Designing an Antibody Fv Against a Bacterial Carrier Domain

What is the target? It is a carrier domain-containing protein from Bacteria, and the sequence used here may be one domain of a longer chain. Carrier domains typically hold reaction intermediates on a flexible arm attached to a conserved serine.

Target sequence: MKEKIVAIIREMAAEYGWSVVSDFSDDTVLLESGLDSLGFAILVARLEEELQYDPFSMMDEPVYPRTLGEFVAVYERYAS

What does its binding site look like? Helices supply Ser37, Leu38, Phe40, Ala41, Val44, Ala45, Glu48, Phe56 and Ser57. Loops add Leu31, Asp54 and the stretch from Met59 to Pro65. The site therefore combines a greasy surface, centered on Phe40, Ala41, Val44, Phe56 and Tyr64, with acidic residues: Glu48, Asp54, Asp60 and Glu61.

What is the starting binder? It is an antibody Fv with a heavy chain (HC) and a light chain (LC), each numbered sequentially along the chain shown.

Starting design: VH: QVQLQHSGGGLEQPGGSLRISCAASGFTISNKAMSWVRQAPGKGLQWVSTISGDGGTTHYADSVRGRFTVSRDTSKNMVYLQMNSLRVEDTALYYCVKFGSRKDFWGQGTLVTVSS VL: DIQMTQSPATLSVSPGETVTLSCRASQSIIFFVAWYRHKAGQAPMILVSGRGVRGSGAPARFSGSGYGTEFTLTITSLQSEDFAVYYCLQLFGYPYTFGQGTKVEVK

Backbone model:
């Protein structure tokens, strides 16, 4: 899951001309990595297209995942 | 059927203490964040406090921090709000809430009145 | 703290009209917003949250849009039960904060 999400972030960065961090770790803060609020929203929309589910519409607790590790965990929780 | 049943509430004097409670049925609180929201007479909604799903983290509105303590008892499926050093501005209808993306669960509220 | 500012404060309309309510966040909240209808004597009801997800009991006439700092709730063909107070809530960061409310009243 993490590898897929990072690959999509890098693909989007190339497509939209964003400068993102060279290394992504679980502690990487997504809004400090080169994504802004729009980038975060586009990432979520792109992941719904690729994965065919959207954990943000399924969440019991609407928790903002600040770090990459937290973000990945959200997607893993609702993976089939 | 999900229900959030309130208990406690009532009249207290400024500087007094009160504990209000919320009993959940139809779901278990053991991995769910639970919150308190209040509405003072003639005012809008105000978030008061949240306890995390694992119970390890609590959060408070600035106006109640240091005076109110949110807690839970997962064996009884209960959430509590301990209100110390009560002020007249704490007078409100208090709701126990489980926030969600599609479904929220709200109790009907319990009235806390703080007056001389 | 993140402040949520709603506009207008009061809206006077007739049944059947389409209305748009606005909510502005003092800093970006991405899409971590929820909209509530609150009728006197009842618990608040979630209408729309996040990426336009409609609450499970919310009628189809409610829709939400926006990201970042600017959010809207649209009510098409306003019904008698829609004369109420509406709140936006940010769920991006603690402390969670409601807007001050928009009262929708009959003209």
């Amino acid at each position: 899951m993490k590898e897929k999400i990072v690959a999509i972030i890098r693909e989007m960065a190339a497509e939209y001309g964003w400068s993102v961090v060279s290394d992504f770790s679980d502690d990487t803060v997504l809004l400090e990595s080169g994504l802004d609020s729009l980038g975060f929203a586009i990432l979520v929309a792109r992941l719904e297209e690729e994965l065919q589910y959207d954990p943000f519409s399924m969440m019991d607790e609407p928790v903002y995942p600040r770090t990459l590790g937290e973000f990945v965990a959200v997607y893993e929780r609702y993976a089939s | 059927q999900v229900q959030l049943q309130h208990s406690g509430g009532g009249l207290e004097q400024p500087g007094g203490s009160l504990r209000i409670s919320c009993a959940a049925s139809g779901f278990t609180i053991s991995n769910k964040a639970m919150s308190w929201v209040r509405q003072a007479p003639g005012k809008g909604l105000q978030w008061v406090s949240t306890i995390s799903g694992d119970g390890g983290t609590t959060h408070y509105a600035d106006s109640v921090r240091g005076r109110f303590t949110v807690s839970r008892d997962t064996s009884k499926n209960m959430v509590y709000l301990q209100m110390n050093s009560l002020r007249v501005e704490d007078t409100a209808l208090y709701y126990c809430v489980k926030f969600g993306s599609r479904k929220d669960f709200w109790g009907q509220g319990t009235l806390v009145t703080v007056s001389s | 703290d993140i402040q949520m500012t709603q506009s207008p404060a009061t809206l006077s309309v007739s049944p059947g009209e389409t209305v748009t309510l606005s909510c502005r966040a003092s800093q970006s909240i991405i899409f971590f917003v929820a909209w509530y209808r609150h009728k006197a004597g009842q618990a608040p009801m979630i209408l729309v949250s996040g990426r336009g997800v409609r609450g499970s009991g919310a009628p189809a006439r409610f829709s939400g849009s926006g990201y970042g700092t600017e959010f809207t709730l649209t009510i098409t063909s306003l019904q008698s039960e829609d004369f109420a107070v509406y709140y936006c809530l940010q769920l991006f960061g603690y402390p969670y904060t409601f807007g001050q409310g928009t009262k929708v009243e009959v003209k």

How does it sit on the target? In the model, HC Lys32 in CDR-H1 forms a salt bridge with Asp60, while CDR-H3 lies along the loop from Phe56 to Pro62. LC Ile30, Phe31 and Phe32 in CDR-L1 cover the greasy surface, and LC Arg51 in CDR-L2 pairs with Glu48 and Asp54. The structures and the effects on binding all come from computer prediction; they are presumably reasonable estimates, but nothing has been measured. Each candidate below is compared with the parent, the best design so far.

1. What if the aromatic ring at the edge of CDR-L3 becomes a branched aliphatic chain, LC Phe92Ile? Predicted binding is unchanged, and the parent stays. Phe92 packs against the target's Tyr64, and Ile92 does the same, probably because both side chains are nonpolar. Some heavy-chain contacts with Met59, Glu61 and Pro62 disappear, while LC Phe32 gains one with Val63.

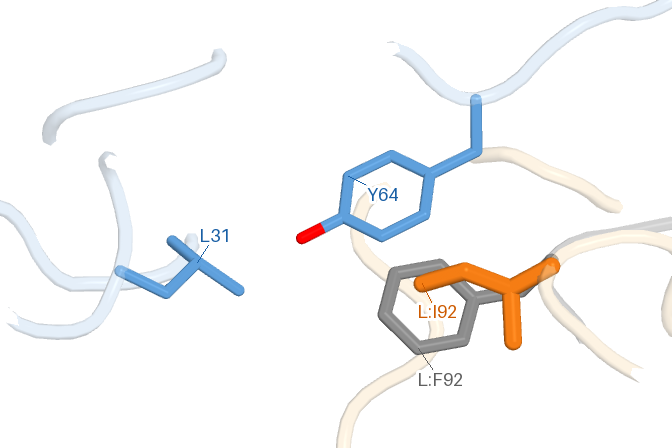
Close-up of LC Phe92Ile with target residues Leu31 and Tyr64; the old side chain is gray, the new one orange and the target's residues blue. Only one of the repeated predictions is pictured each time, with dashes for its possible hydrogen bonds; the discussion ignores those that don't recur across predictions.

2. What if the same light-chain position takes a positive charge while the CDR-H1 lysine changes too, HC Lys32Arg/LC Phe92Arg? Predicted binding is strongly reduced, so the parent is kept. Lys32 has its salt bridge with Asp60, and Phe92 its packing on Tyr64, but the model cannot place this candidate reliably on the target. Arg32 keeps the positive charge, so the swap of a ring for a charged chain beside Tyr64 may be the more disruptive change, though the pair cannot be separated.

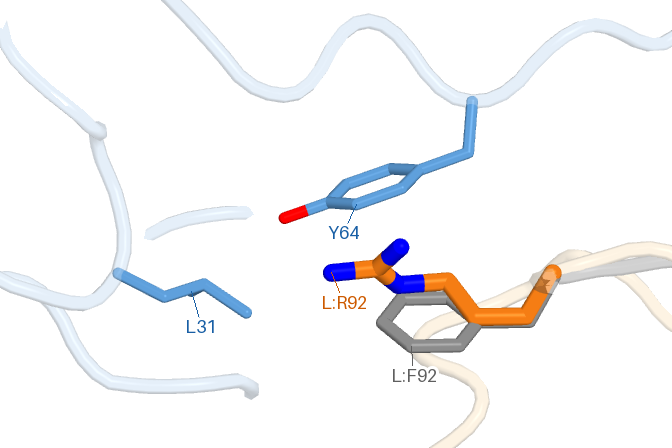
Close-up of LC Phe92Arg, laid onto the earlier design's pose, with target residues Leu31 and Tyr64.

3. What if two arginines are replaced by uncharged residues, HC Arg102Leu/LC Arg51Pro? Predicted binding is strongly reduced, and the parent stands. In CDR-H3, the Arg102 side chain hydrogen-bonds to the backbone of Ser57; in CDR-L2, Arg51 packs on Val44 and forms salt bridges with Glu48 and Asp54. Neither Leu102 nor Pro51 can replace those polar or charged interactions, which may explain the result. No dependable pose is predicted, and the two effects remain mixed.

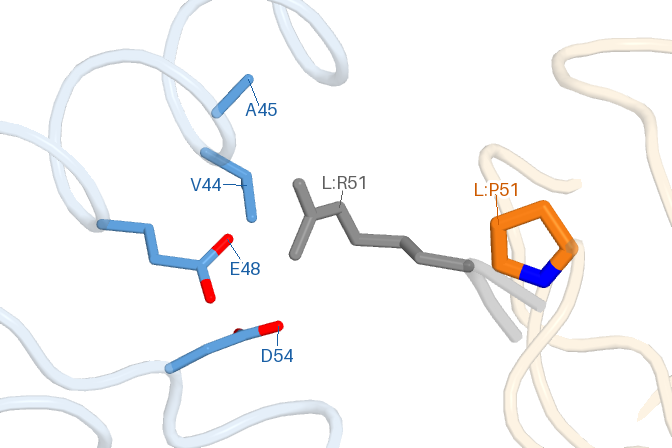
Close-up of LC Arg51Pro, laid onto the earlier design's pose, with target residues Val44, Ala45, Glu48 and Asp54.

4. What if the middle of CDR-H3 becomes larger and greasier, HC Gly100Ala/Ser101Leu? Predicted binding is improved, and this candidate becomes the parent. Gly100 makes only slight contact with the target, whereas Ala100 packs on Asp60. Ser101 hydrogen-bonds to the backbones of Phe56 and Met59; Leu101 instead packs on Met59 and Pro62, and its backbone bonds to that of Asp60. The added nonpolar contact probably helps, although the two mutations are not tested apart. The salt bridge to Asp60 also passes from HC Lys32 to HC Lys98.

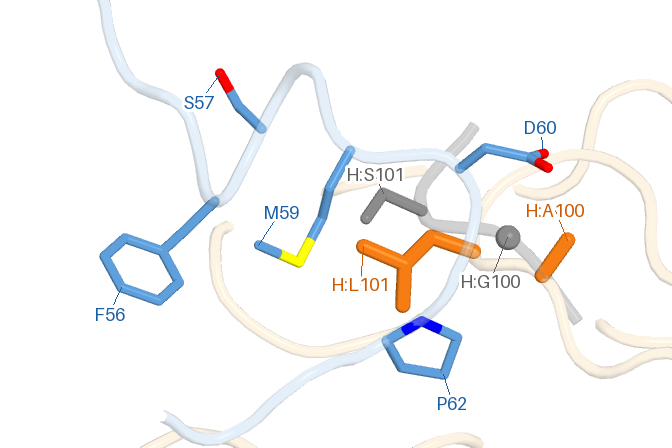
Close-up of HC Gly100Ala and Ser101Leu with target residues Phe56, Ser57, Met59, Asp60 and Pro62.

5. What if one basic residue replaces another in CDR-H3 while a CDR-L1 ring gains a hydroxyl, HC Lys98Arg/LC Phe32Tyr? Predicted binding is strongly reduced, and the parent is retained. Arg98 keeps the salt bridge with Asp60. Tyr32 still packs on Phe56, Val63 and Tyr64 and adds a hydrogen bond to the backbone of Val63, but it loses Phe40. Placing a polar hydroxyl in a greasy area may carry a cost, yet the contacts do not fully explain so large a drop.

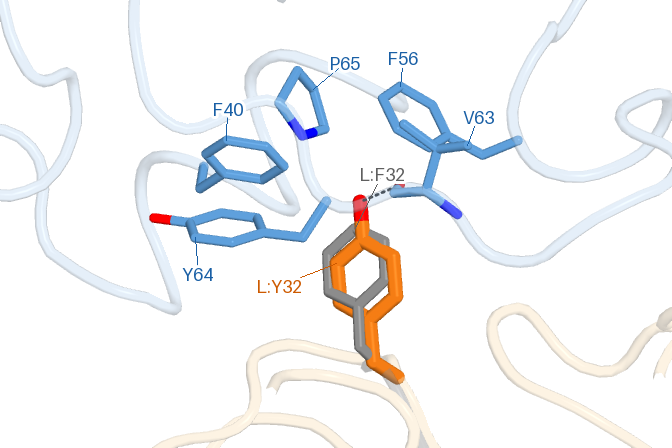
Close-up of LC Phe32Tyr with target residues Phe40, Phe56, Val63, Tyr64 and Pro65.

6. What if CDR-H1 gains a small hydroxyl and the new CDR-H3 leucine is shortened, HC Ala33Ser/Leu101Val? Predicted binding is improved, and this candidate is the new parent. Ser33 keeps the backbone hydrogen bond to Glu61 that Ala33 makes. Val101 keeps the packing on Met59 and Pro62 as well as the backbone pairing with Asp60. The visible gain is elsewhere: HC Lys32 regains its salt bridge with Asp60, alongside Lys98. That extra charge pairing is a plausible reason, but neither mutation can be credited alone.

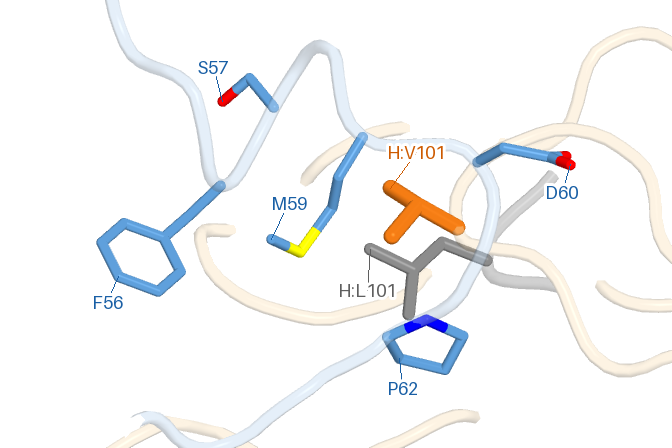
Close-up of HC Leu101Val with target residues Phe56, Ser57, Met59, Asp60 and Pro62.

7. What if the new serine loses its side chain and the CDR-H3 lysine becomes an aromatic, weakly basic residue, HC Ser33Gly/Lys98His? Predicted binding is unchanged, and the parent stays. Gly33 can still make the hydrogen bond to Glu61, since that bond comes from the binder's backbone. His98 gives up the lysine's salt bridge but hydrogen-bonds to Asp60 and packs on Asp60 and Glu61. These substitute contacts may balance the loss.

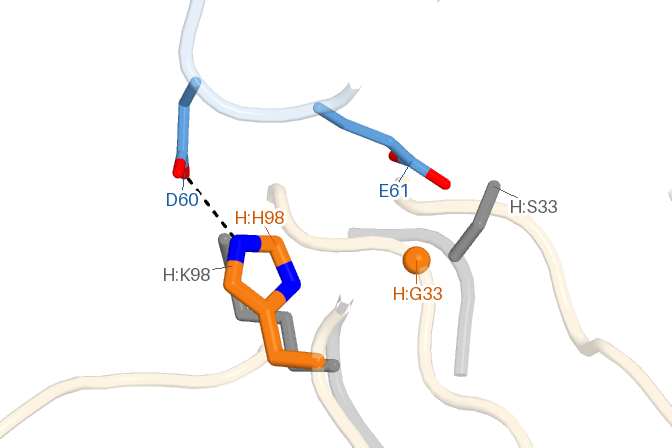
Close-up of HC Ser33Gly and Lys98His with target residues Asp60 and Glu61.

8. What if a CDR-L1 serine loses its hydroxyl, LC Ser28Ala? Predicted binding is improved, and this candidate takes over as the parent. Ser28 hydrogen-bonds to the target's Ser37, while Ala28 makes hardly any contact there. In exchange, the backbone of neighboring LC Ile30 bonds to Ser37, and its side chain adds packing on Ala41. Trading one polar contact for another plus extra nonpolar packing may account for the gain.

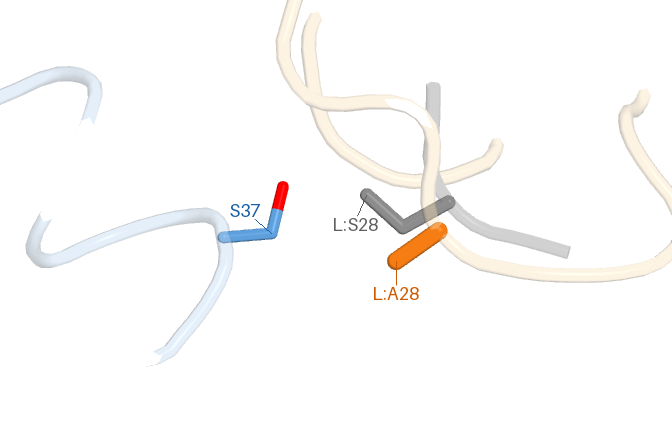
Close-up of LC Ser28Ala with target residue Ser37.

9. What if two CDR-H3 side chains both become tyrosine, HC Phe99Tyr/Arg102Tyr? Predicted binding is strongly reduced, and the parent remains. Tyr99 packs on Pro62, where Phe99 has only light contact. Tyr102, however, has no stable contact with the target, so the hydrogen bond from Arg102 to the backbone of Ser57 is gone. Losing that polar anchor may outweigh the added packing, though the mutations were made together.

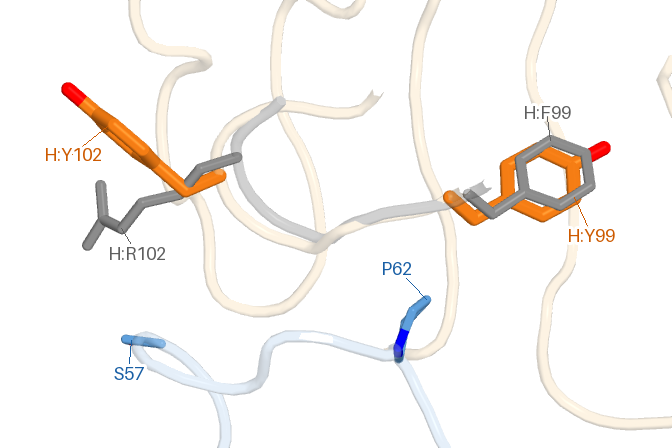
Close-up of HC Phe99Tyr and Arg102Tyr with target residues Ser57 and Pro62.

10. What if the center of CDR-H3 grows larger still, HC Ala100Phe/Val101Ile? Predicted binding is reduced, and the parent is kept. Phe100 still packs on Asp60, and Ile101 preserves the contacts of Val101 with Met59, Pro62 and the Asp60 backbone. HC Lys98 moves its salt bridge from Asp60 to Glu61, and LC Ile30 loses Ala41. Extra bulk may disturb the neighboring contacts, but which mutation is responsible is unclear.

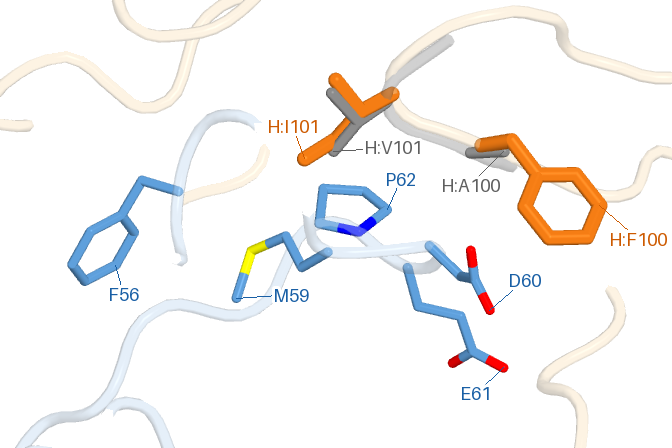
Close-up of HC Ala100Phe and Val101Ile with target residues Phe56, Met59, Asp60, Glu61 and Pro62.

11. What if the light chain exchanges one aliphatic residue for another and an arginine for a large ring, LC Ile30Leu/Arg51Trp? Predicted binding is strongly reduced, so the parent stands. Leu30 retains most of the packing but loses Ala41 and the backbone hydrogen bond to Ser37. Trp51 still packs on Val44 but, being uncharged, cannot form salt bridges with Glu48 and Asp54. The whole pose shifts, and HC Lys32 and LC Phe31 lose contacts too. The missing charge is a likely contributor, not an isolated cause.

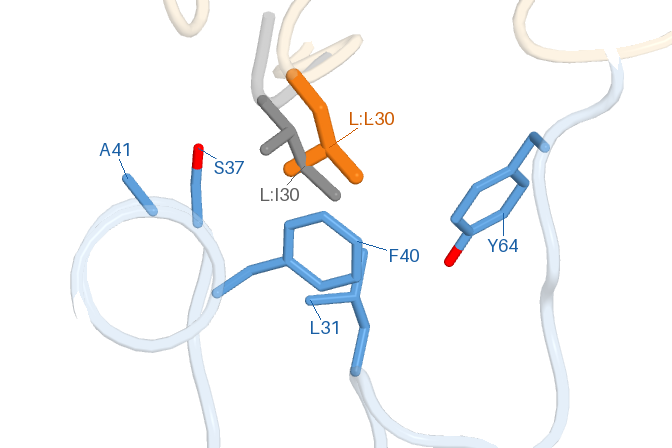
Close-up of LC Ile30Leu with target residues Leu31, Ser37, Phe40, Ala41 and Tyr64.

12. What if the CDR-H3 valine becomes a small polar residue, HC Val101Ser? Predicted binding is reduced, and the parent stays. Ser101 keeps the backbone hydrogen bond with Asp60 but not the packing on Met59 and Pro62, and HC Lys32 loses its salt bridge. As this mutation stands alone, it suggests that a nonpolar side chain is worth having here.

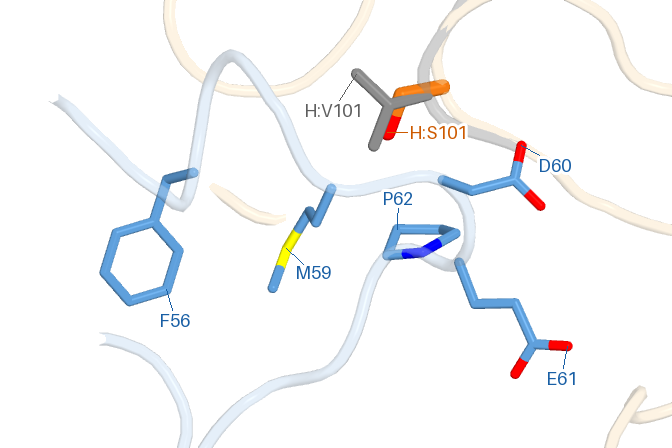
Close-up of HC Val101Ser with target residues Phe56, Met59, Asp60, Glu61 and Pro62.

13. What if the CDR-L2 arginine has its charge reversed, LC Arg51Asp? Predicted binding is reduced, and the parent is retained. Arg51 packs on Val44 and Asp54 and forms salt bridges with Glu48 and Asp54. Asp51 loses all of this and places a negative charge near the negative Asp54. Repulsion between like charges is a reasonable explanation, and here no second mutation confuses the picture.

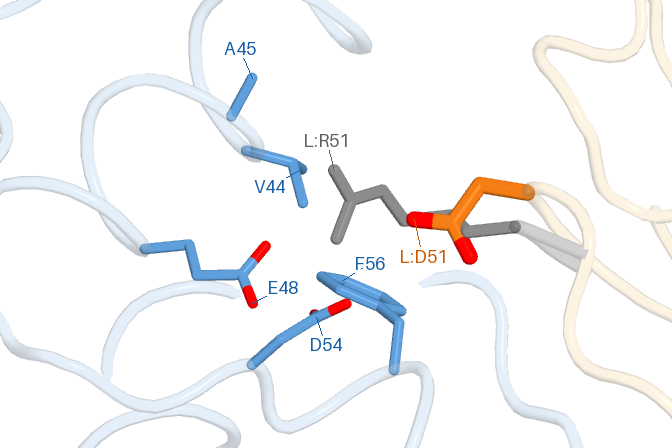
Close-up of LC Arg51Asp with target residues Val44, Ala45, Glu48, Asp54 and Phe56.

14. What if CDR-H1 loses its hydroxyl while the CDR-L1 isoleucine becomes aromatic, HC Ser33Ala/LC Ile30Phe? Predicted binding is strongly reduced, and the parent remains. Ser33 makes both backbone and side-chain hydrogen bonds to Glu61; Ala33 makes neither in this model. Phe30 still packs on Leu31, Ser37, Phe40 and Tyr64 but loses Ala41 and the backbone bond to Ser37. The larger ring may fit less well, but the blame cannot be divided.

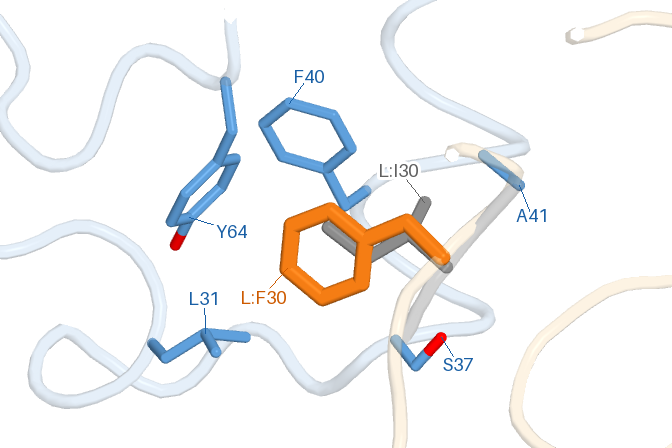
Close-up of LC Ile30Phe with target residues Leu31, Ser37, Phe40, Ala41 and Tyr64.

15. What if two CDR-L1 residues become more polar, LC Ile29Thr/Phe31Tyr? Predicted binding is strongly reduced, and the parent is kept. Position 29 has little contact with the target either way. Phe31 packs on Ala41, Val44 and Phe56; Tyr31 keeps only Phe56 of these, turning to Tyr64 and Pro65 and hydrogen-bonding to the Pro65 backbone. The polar hydroxyl may suit the greasy helix surface poorly. LC Ile30 also loses its contacts with Ser37.

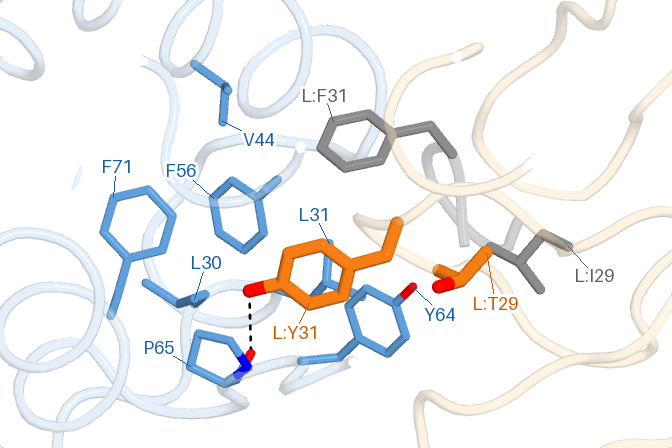
Close-up of LC Ile29Thr and Phe31Tyr with target residues including Leu31, Val44, Phe56, Tyr64 and Pro65.

16. What if CDR-H1 takes a slightly larger hydroxyl residue and CDR-L3 an acidic one, HC Ser33Thr/LC Phe92Asp? Predicted binding is strongly reduced, and the parent stays. Thr33 keeps both hydrogen bonds to Glu61. Asp92 only grazes Tyr64 and loses the packing on Leu31 that Phe92 provides; a charged group is a poor replacement for a ring in that setting. HC Lys32 also loses its salt bridge, so the contacts point toward position 92 without proving it.

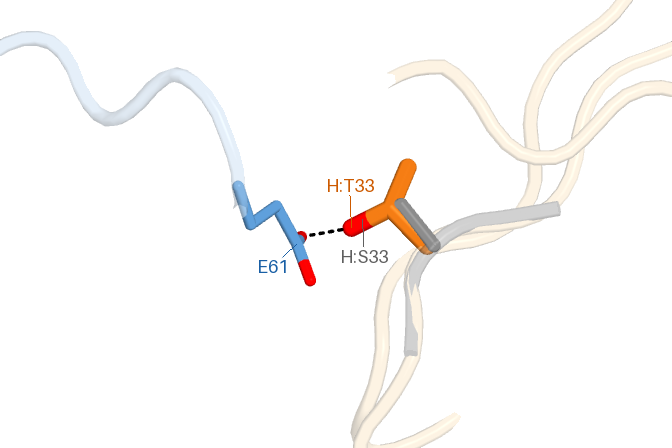
Close-up of HC Ser33Thr, with the old binder laid onto the new pose, and target residue Glu61.

Which design comes out best? It is the parent carrying HC Ala33Ser/Gly100Ala/Ser101Val and LC Ser28Ala. Its predicted binding is far better than the starting design's, and its modelled interface is confident.

Final design: VH: QVQLQHSGGGLEQPGGSLRISCAASGFTISNKSMSWVRQAPGKGLQWVSTISGDGGTTHYADSVRGRFTVSRDTSKNMVYLQMNSLRVEDTALYYCVKFAVRKDFWGQGTLVTVSS VL: DIQMTQSPATLSVSPGETVTLSCRASQAIIFFVAWYRHKAGQAPMILVSGRGVRGSGAPARFSGSGYGTEFTLTITSLQSEDFAVYYCLQLFGYPYTFGQGTKVEVK

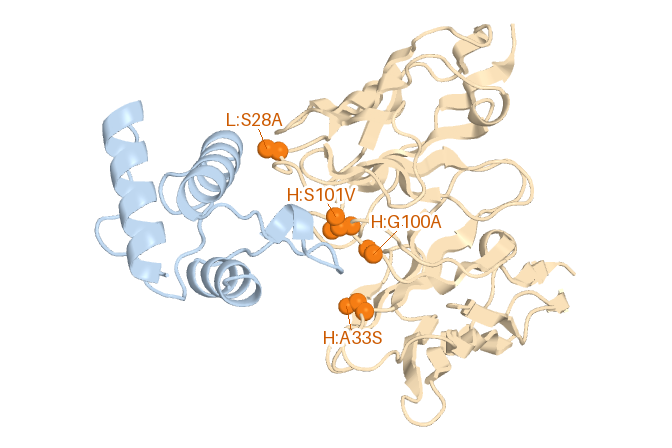
The whole final complex, with the target pale blue, the binder pale orange and the side chains that differ from the start shown as orange spheres.

What does this target want from a binder? The predictions favor positive charge facing its acidic residues. LC Arg51 is the clearest case: reversing its charge alone reduces predicted binding, and its uncharged replacements also fare badly, though alongside other mutations. HC Lys32 and Lys98 both pair with Asp60, but histidine at 98 is tolerated when paired with Ser33Gly.

Where does it want grease? HC position 101 favors a medium-sized nonpolar side chain against Met59 and Pro62, with valine preferred over serine in a direct test. LC Phe31 and Phe32 cover the helix surface, and their tyrosine versions appear only in poorly ranked pairs. LC Ile30 looks well suited, but leucine and phenylalanine were likewise tried only with partners. At LC position 92, phenylalanine and isoleucine are predicted to be equivalent, while the charged versions belong to much weaker candidates.

What else matters, and what is best avoided? HC Arg102 is worth keeping for its hydrogen bond to the Ser57 backbone, though both of its replacements came with other changes. Alanine suits LC position 28 better than serine. The predictions advise against negative charge near Asp54, and they give reason for caution about charge beside Tyr64, hydroxyls on the CDR-L1 rings and extra bulk in the middle of CDR-H3.